The target is the copper chaperone PCu(A)C from Rhodobium.

Target sequence: MPRLSAILAAATLGLAAATFAPAAYADDHAMMMEGGSATIGDLQLTGAWTRATPPAARAGGGYLKITNNGSKTDYLVSGSVDFAERVEIHEMSVINDVMKMRHLEDGLPVPPGETVALEPGSYHVMFMGMTEPLTEGKAVDVTLTFKNAGDVTIKMPVAKVGARSLAGDGGGMMHDHGNMDMQKSE

Starting nanobody (VHH) binder, numbered sequentially along the chain: QVQLVESGGGSVQAGGSLRLSCAASGKTSGIIVVGWFRQAPGKEREGVAALFLLEDIGYYADSVKGRFTVSLDNAKNTVYLQMNSLKPEDTALYYCAATTSTEPSLYDPDDYDYWGQGTQVTVSA

In silico complex, binder last:
């Protein structure tokens, strides 16, 4: 591929020479299907997404996977967005019918060589004090703060209310809406 | 400060379906979970379902799993309880309730701060 790149380089200041097509009409749709991604230092962030918020909600949730290709543990400690007053990292679980949702004040550890998933019902990026709703079909910028690596901004497509994943295993769309009300009982 | 109003109750034969609504108004921004409870004559109030609003995740007591579904109507600030395959044992006064606790026992009425007045569901054999 690199040996043939001259054609791409010559054509492309107005074209996607660097594999970056300006896909103006398709960018949000492609982002929605793949989720947002970013890299900072040795951390690879993938599959980032959020969900539309109902009018009564004053908090929202963001989700992603974080892979640490480095040699030291880092910590996802906080973040910032333009649509909420603050960003916190929370752990949610239900144990013996007791819901526990707690702020991870010391951050979420991401050990070397590991991938940590933030997903509904477990760890999530909480948008606290929402000042604007999150609207299905849009995308929002989320800045995440890592203790050692620093700040990185990732784009999160906004899935519909009730979405449990942006992309599932083998057949993610079968998992989302038909299964949400049945997955706990059937 | 929060008002909850249930609607959608009624009479139905066994095997039928009903959808209850819980409309919320007032200072709802701190609500974390909306629960559904029921009380049959002569029995204590029991939790049947709960909805974690932030992630739109429903939880269900064993007696209703697979038959009941909770959901949020984003546009109307309303939580629904869809009740399918109804049994005479489901006959009760149904309440919605809301809590601002981040660590509620999902089916314990004592962990809920705000309550509706209830709507009657009657399932005949």
């Amino acid at each position: 591929m690199p040996r043939l790149s001259a054609i791409l380089a010559a054509a492309t200041l107005g074209l996607a020479a660097a594999t970056f097509a300006p896909a103006a009409y398709a960018d949000d749709h492609a982002m929605m299907m793949e989720g947002g991604s970013a890299t900072i230092g040795d951390l690879q962030l993938t599959g980032a997404w959020t969900r539309a918020t109902p009018p009564a909600a004053r908090a929202g949730g963001g989700y992603l996977k974080i892979t640490n290709n480095g040699s030291k543990t880092d910590y996802l400690v906080s973040g910032s967005v333009d649509f909420a007053e603050r960003v916190e990292i929370h752990e949610m679980s239900v144990i013996n019918d007791v819901m526990k949702m707690r702020h991870l004040e010391d951050g979420l550890p991401v050990p070397p060589g590991e991938t940590v998933a933030l997903e509904p019902g477990s760890y999530h990026v909480m948008f606290m004090g929402m000042t604007e709703p999150l609207t299905e079909g849009k995308a929002v910028d989320v800045t995440l703060t890592f203790k050692n690596a620093g700040d990185v901004t990732i784009k999160m497509p906004v899935a519909k209310v009730g979405a449990r994943s942006l992309a599932g295993d083998g057949g993610g769309m079968m998992h989302d809406h038909g299964n949400m009300d049945m997955q706990k009982s059937e | 400060q929060v008002q909850l109003v249930e609607s959608g109750g009624g009479s139905v034969q066994a095997g039928g379906s009903l959808r209850l609504s819980c409309a919320a108004s007032g200072k709802t921004s701190g609500i974390i979970v909306v629960g559904w409870f029921r009380q049959a004559p002569g029995k204590e109030r029991e939790g049947v379902a709960a909805l974690f609003l932030l992630e739109d995740i429903g939880y269900y007591a064993d007696s209703v799993k697979g038959r009941f579904t909770v959901s949020l109507d984003n546009a109307k600030n309303t939580v629904y309880l869809q009740m399918n395959s109804l049994k005479p044992e489901d006959t009760a006064l149904y309440y919605c309730a809301a809590t601002t606790s981040t660590e509620p026992s999902l089916y314990d009425p004592d962990d809920y701060d705000y309550w509706g007045q209830g709507t009657q569901v009657t399932v005949s054999a």

All structures and binding outcomes here are computed predictions, and none has been measured.

In which direction does valine in place of the binder's Pro104, in CDR3, push binding?

Result: Upward, by prediction, and this variant becomes the parent sequence. Both residues rest against target Met99 and share a backbone hydrogen bond with it, so the contacts do not explain the gain. Valine favors an extended backbone, which may suit pairing with this target strand.

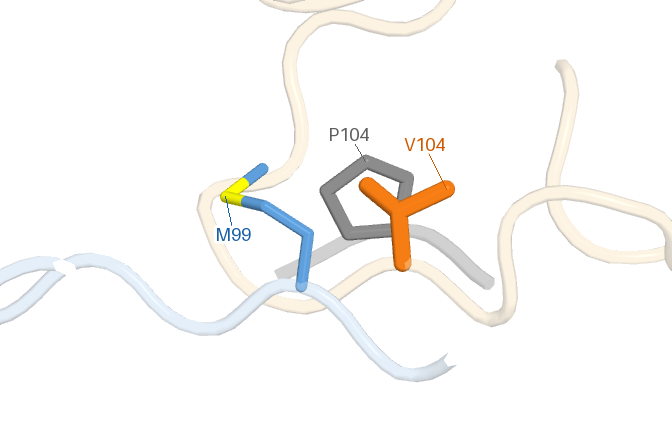
Valine (orange) in place of Pro104 (gray), with target Met99 (blue). Here and below, any dashes link polar atoms that lie close in one sampled model; the discussion ignores those that don't recur across predictions.

Is the effect of leucine in place of Thr102, in CDR3, enhancing, neutral or detrimental to affinity?

Result: Neutral, as modelled, so threonine stays. Either residue touches target Met101 and pairs with its backbone, a bond that needs no particular side chain. Elsewhere, binder Ser29 gains a backbone hydrogen bond with target Arg58 and binder Glu103 a salt bridge with target Lys100, while binder Leu54 loses contact with target Ala59.

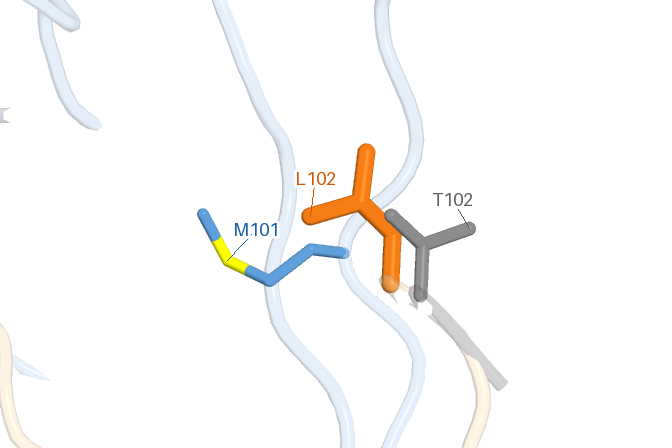
Leucine in place of Thr102, with target Met101.

Does threonine in place of Ser29, in CDR1, compromise recognition of the target?

Result: No, predicted recognition is about the same, and the parent sequence stands. The residue trades contact with target Arg58 for Ala56 in the same loop, apparently an even exchange.

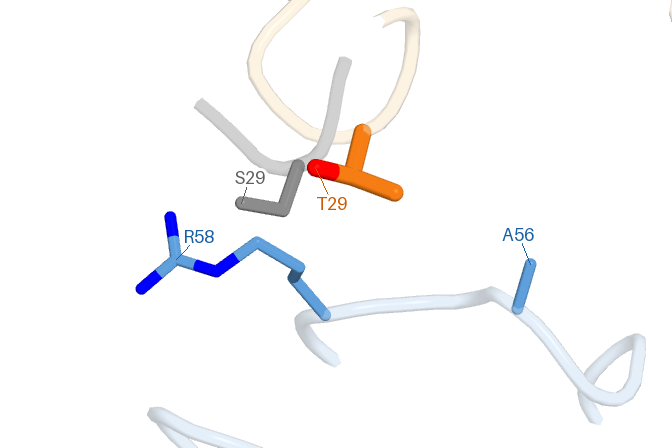
Threonine in place of Ser29, with target Ala56 and Arg58.

Which way does lysine in place of Leu106, in CDR3, move binding?

Result: Sharply downward in the prediction, so leucine is kept. Leucine lies against target Asp97 and Met99 and forms a backbone hydrogen bond with Asp97. The lysine variant cannot be placed reliably on the target, leaving its contacts unknown. A plausible inference is that a charged group is poorly tolerated beside the nonpolar methionine, even with an aspartate nearby.

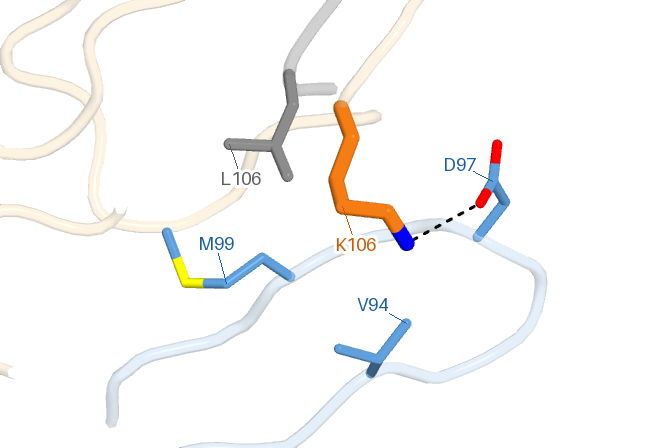
Lysine in place of Leu106, with target Val94, Asp97 and Met99.

How would you classify valine in place of Ile32, in CDR1: enhancing, neutral or detrimental?

Result: Neutral for computed affinity, and isoleucine remains. Isoleucine only grazes target Met99 and Met101, and the smaller valine grazes Met99, so there seems little to lose. Binder Ile57 also comes into contact with target Pro120.

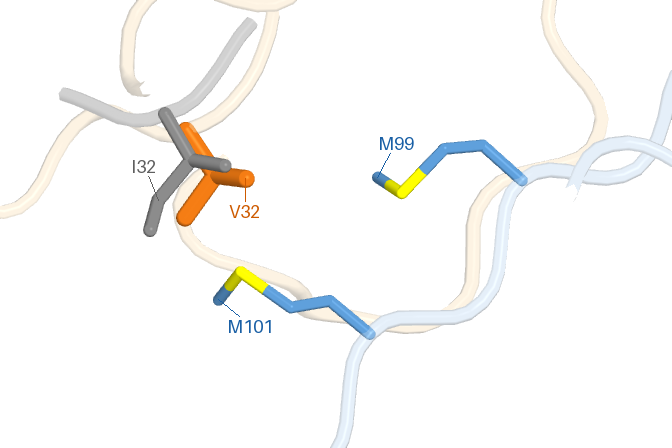
Valine in place of Ile32, with target Met99 and Met101.

Does phenylalanine in place of Tyr59, in CDR2, impair recognition?

Result: No, modelled recognition is essentially unaffected, and tyrosine stays. Both rings sit against target Val94, suggesting that the hydroxyl adds little to this nonpolar contact. Binder Leu54 loses its contact with target Ala59 at no evident cost.

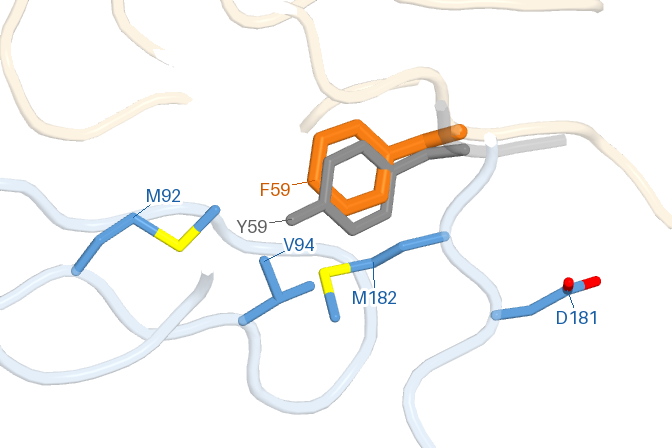
Phenylalanine in place of Tyr59, with target residues including Met92 and Val94.

In which direction does proline in place of Ser105, in CDR3, push binding?

Result: Nowhere; predicted binding stays put, as does the parent sequence. Serine and proline alike only brush target Asp97 and Val98. The restriction that proline puts on the backbone appears to be tolerated here without helping.

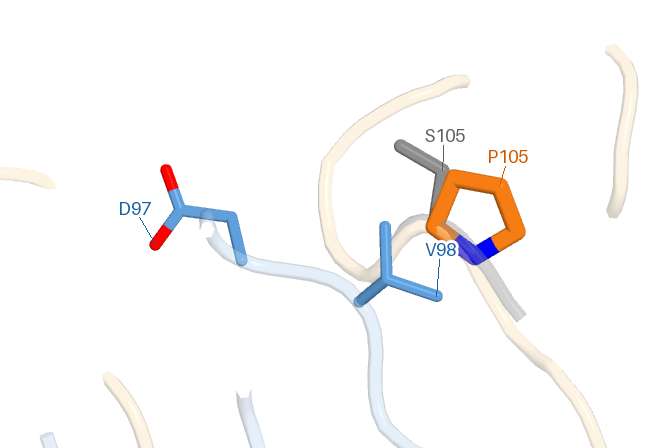
Proline in place of Ser105, with target Asp97 and Val98.

Is isoleucine in place of Leu54, in CDR2, enhancing, neutral or detrimental?

Result: Neutral for predicted affinity, so leucine remains. Leucine contacts target Ala59 and Met126, and its backbone hydrogen-bonds to target Arg51. Isoleucine keeps only Met126 of these but adds target Met101. Binder Glu55 loses its hydrogen bond to target Tyr63, while binder Glu103 gains the salt bridge to target Lys100, so gains and losses may cancel.

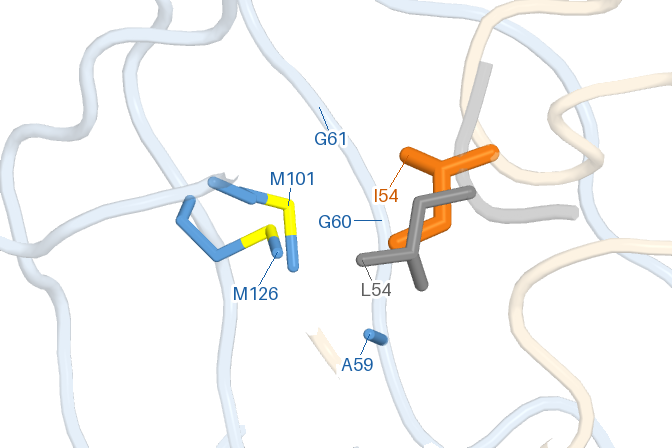
Isoleucine in place of Leu54, with target Ala59, Gly60, Gly61, Met101 and Met126.

Does asparagine in place of Ile32, in CDR1, compromise recognition?

Result: No, recognition is expected to be much the same, and the parent sequence is unchanged. The polar asparagine just skims target Met101, which again suggests that isoleucine's glancing methionine contacts matter little. New links from the backbone of binder Asp56 to target Arg164, and from binder Glu103 to target Lys100, bring no net benefit.

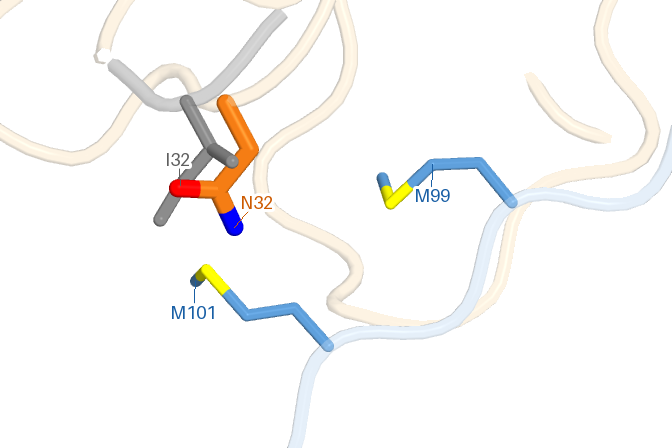
Asparagine in place of Ile32, with target Met99 and Met101.

Where does phenylalanine in place of Tyr107, in CDR3, take binding?

Result: Nowhere; computed binding holds level, and tyrosine is retained. Either ring leans on target Asp97, so the contact seems not to depend on the hydroxyl.

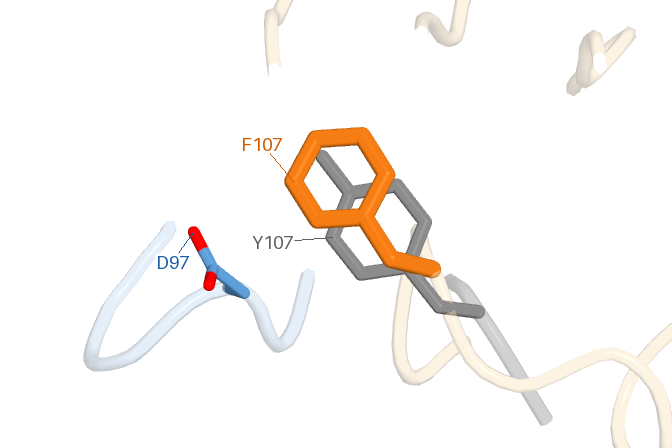
Phenylalanine in place of Tyr107, with target Asp97.

Would you call aspartate in place of Glu55, in CDR2, enhancing, neutral or detrimental?

Result: Enhancing, by prediction, and the replacement joins Val104 in the parent sequence. Both acids contact target Tyr63 and Pro120 and hydrogen-bond to Tyr63 and the backbone of target Gly121. Aspartate gives up glutamate's hydrogen bond and packing with target His124, but its backbone gains a hydrogen bond to target Arg51. The shorter side chain may let the loop settle more favorably while keeping a carboxylate among polar partners.

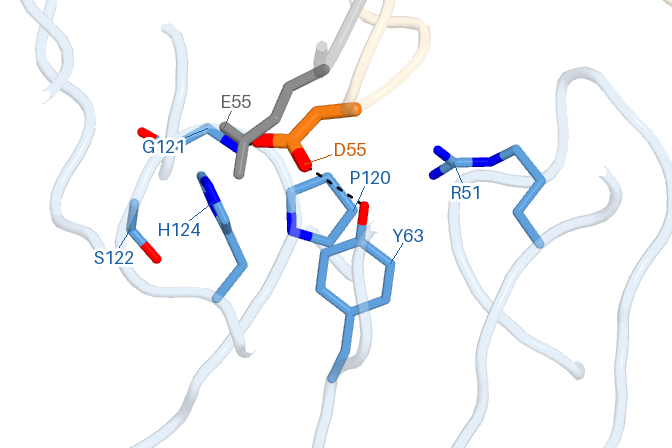
Aspartate in place of Glu55, with target Arg51, Tyr63, Pro120, Gly121 and His124.

With Asp55 now in the binder, does valine in place of Ile32 compromise recognition?

Result: No, predicted recognition hardly moves, and isoleucine stays. In this parent sequence isoleucine makes fuller contact with target Met101, whereas valine only brushes target Met99. Even that fuller contact appears dispensable.

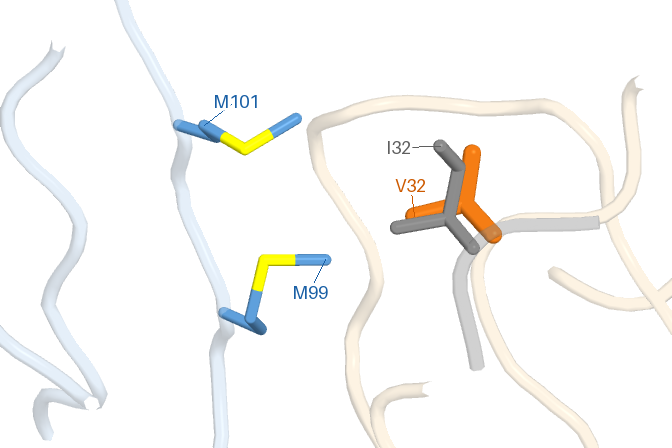
Valine in place of Ile32, with target Met99 and Met101.

In which direction does glycine in place of Asp55, in CDR2, push binding?

Result: Downward, as modelled, so aspartate is kept. Glycine preserves the backbone hydrogen bond to target Arg51 but loses the bonds to target Tyr63 and Gly121, along with the packing against Tyr63 and Pro120. This suggests that the side chain itself contributes, and that the backbone bond cannot stand in for it.

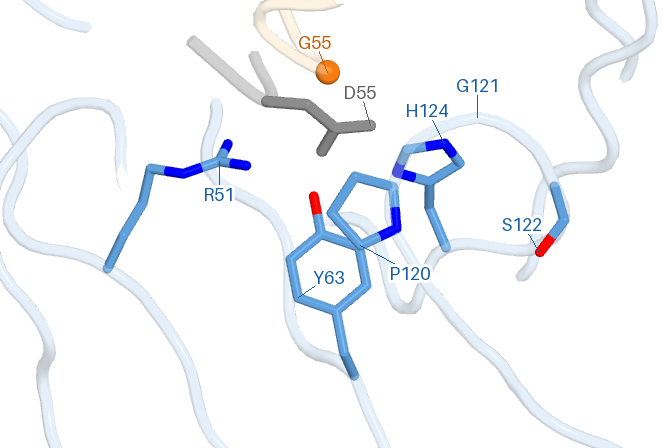
Glycine in place of Asp55, with target Arg51, Tyr63, Pro120, Gly121 and His124.

Is arginine in place of Glu103, in CDR3, enhancing, neutral or detrimental to affinity?

Result: Neutral in the prediction, and glutamate remains. Both long side chains lie along target Lys100, and arginine also reaches target Val98. Charge seems to matter little here, which fits the earlier variants that gain a salt bridge to Lys100 without improving.

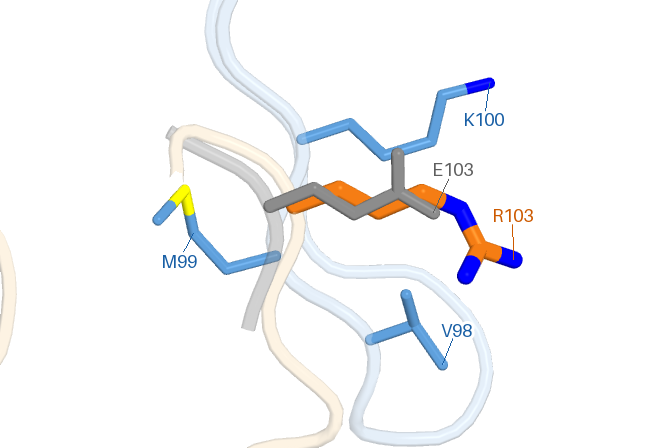
Arginine in place of Glu103, with target Val98, Met99 and Lys100.

Does glycine in place of Ser29, in CDR1, compromise recognition of the target?

Result: No, predicted recognition improves, and glycine enters the parent sequence. Serine rests against target Arg58, whereas glycine forms a backbone-to-backbone hydrogen bond with it. That bond also appears in the neutral Leu102 variant, so it is unlikely to be the whole explanation. Glycine may allow a loop shape that is less comfortable for serine or threonine.

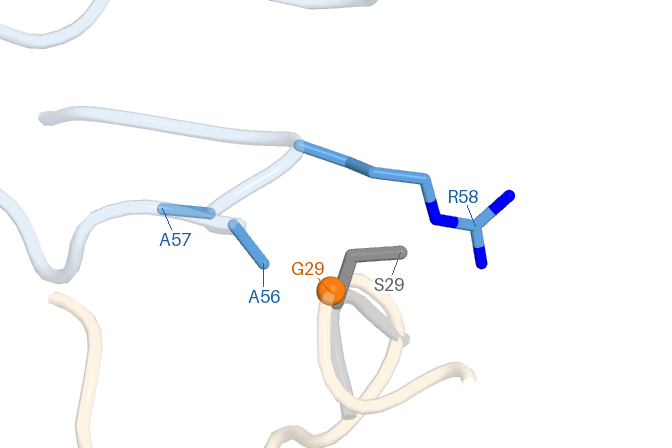
Glycine in place of Ser29, with target Ala56, Ala57 and Arg58.

Which way does asparagine in place of Asp56, in CDR2, push binding?

Result: Upward, as computed, and the replacement is kept. Both residues touch target Gly162, hydrogen-bond to its backbone, and use their own backbone to bond with target Arg164. Asparagine drops the contact with target Arg51, and the binder shifts, with its Asp55 now forming a salt bridge to that arginine. Binder Phe52 loses contact with target Met99, and binder Asn74 loses a hydrogen bond to the backbone of target Thr53. Removing a neighboring negative charge may free Arg51 to pair with Asp55, though the shift makes the cause uncertain.

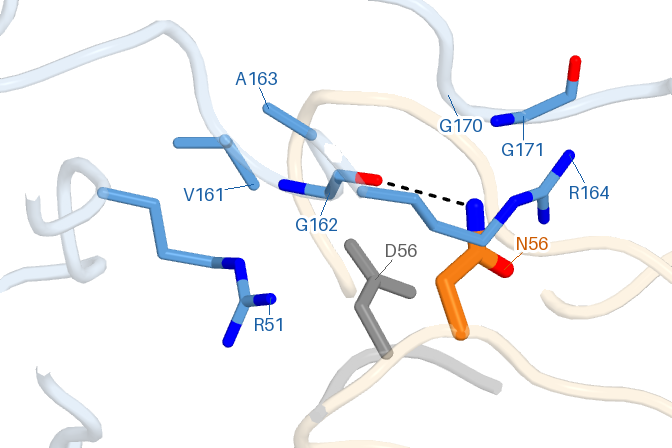
Asparagine in place of Asp56, with target residues including Arg51, Gly162 and Arg164.

The best design overall carries Gly29, Asp55, Asn56 and Val104. Its interface is modelled with confidence, and it is predicted to bind far better than the starting nanobody.

Final sequence: QVQLVESGGGSVQAGGSLRLSCAASGKTGGIIVVGWFRQAPGKEREGVAALFLLDNIGYYADSVKGRFTVSLDNAKNTVYLQMNSLKPEDTALYYCAATTSTEVSLYDPDDYDYWGQGTQVTVSA

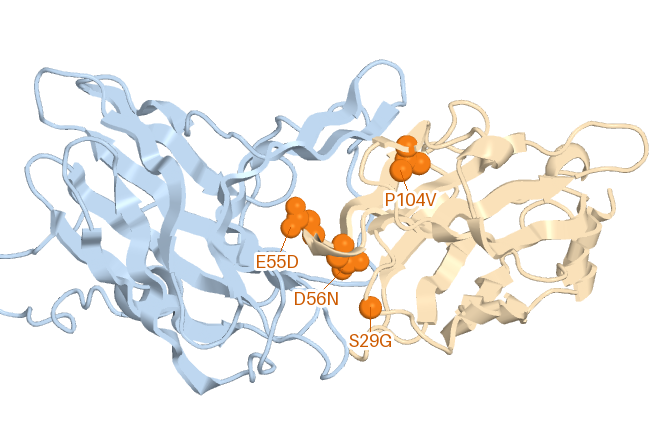
The final complex, with the target in pale blue, the binder in pale orange and the side chains that differ from the start as orange spheres.

The predictions favor a binder that holds this target mainly through CDR3 and CDR2. In CDR3, binder positions 102, 104 and 106 pair backbone to backbone with target Met101, Met99 and Asp97. Position 102 accepts threonine or leucine, 104 prefers valine to proline, and 106 is best left as a nonpolar leucine.

In CDR2, binder Phe52, Leu54 and Tyr59 cover nonpolar surface that includes target Met92, Val94, Met101 and Met126. Position 55 favors a short acid, which in the final model engages target Arg51, Tyr63, Gly121 and His124, and position 56 favors a neutral amide over another acid. In CDR1, glycine is preferred at 29, although it is not among the final model's main contacts.

The replacements tried at binder positions 32, 54, 59, 103, 105 and 107 make little predicted difference, though only aliphatic residues are sampled at 54 and only aromatic ones at 59 and 107. The predictions argue against removing the side chain at 55 and, most strongly, against lysine at 106.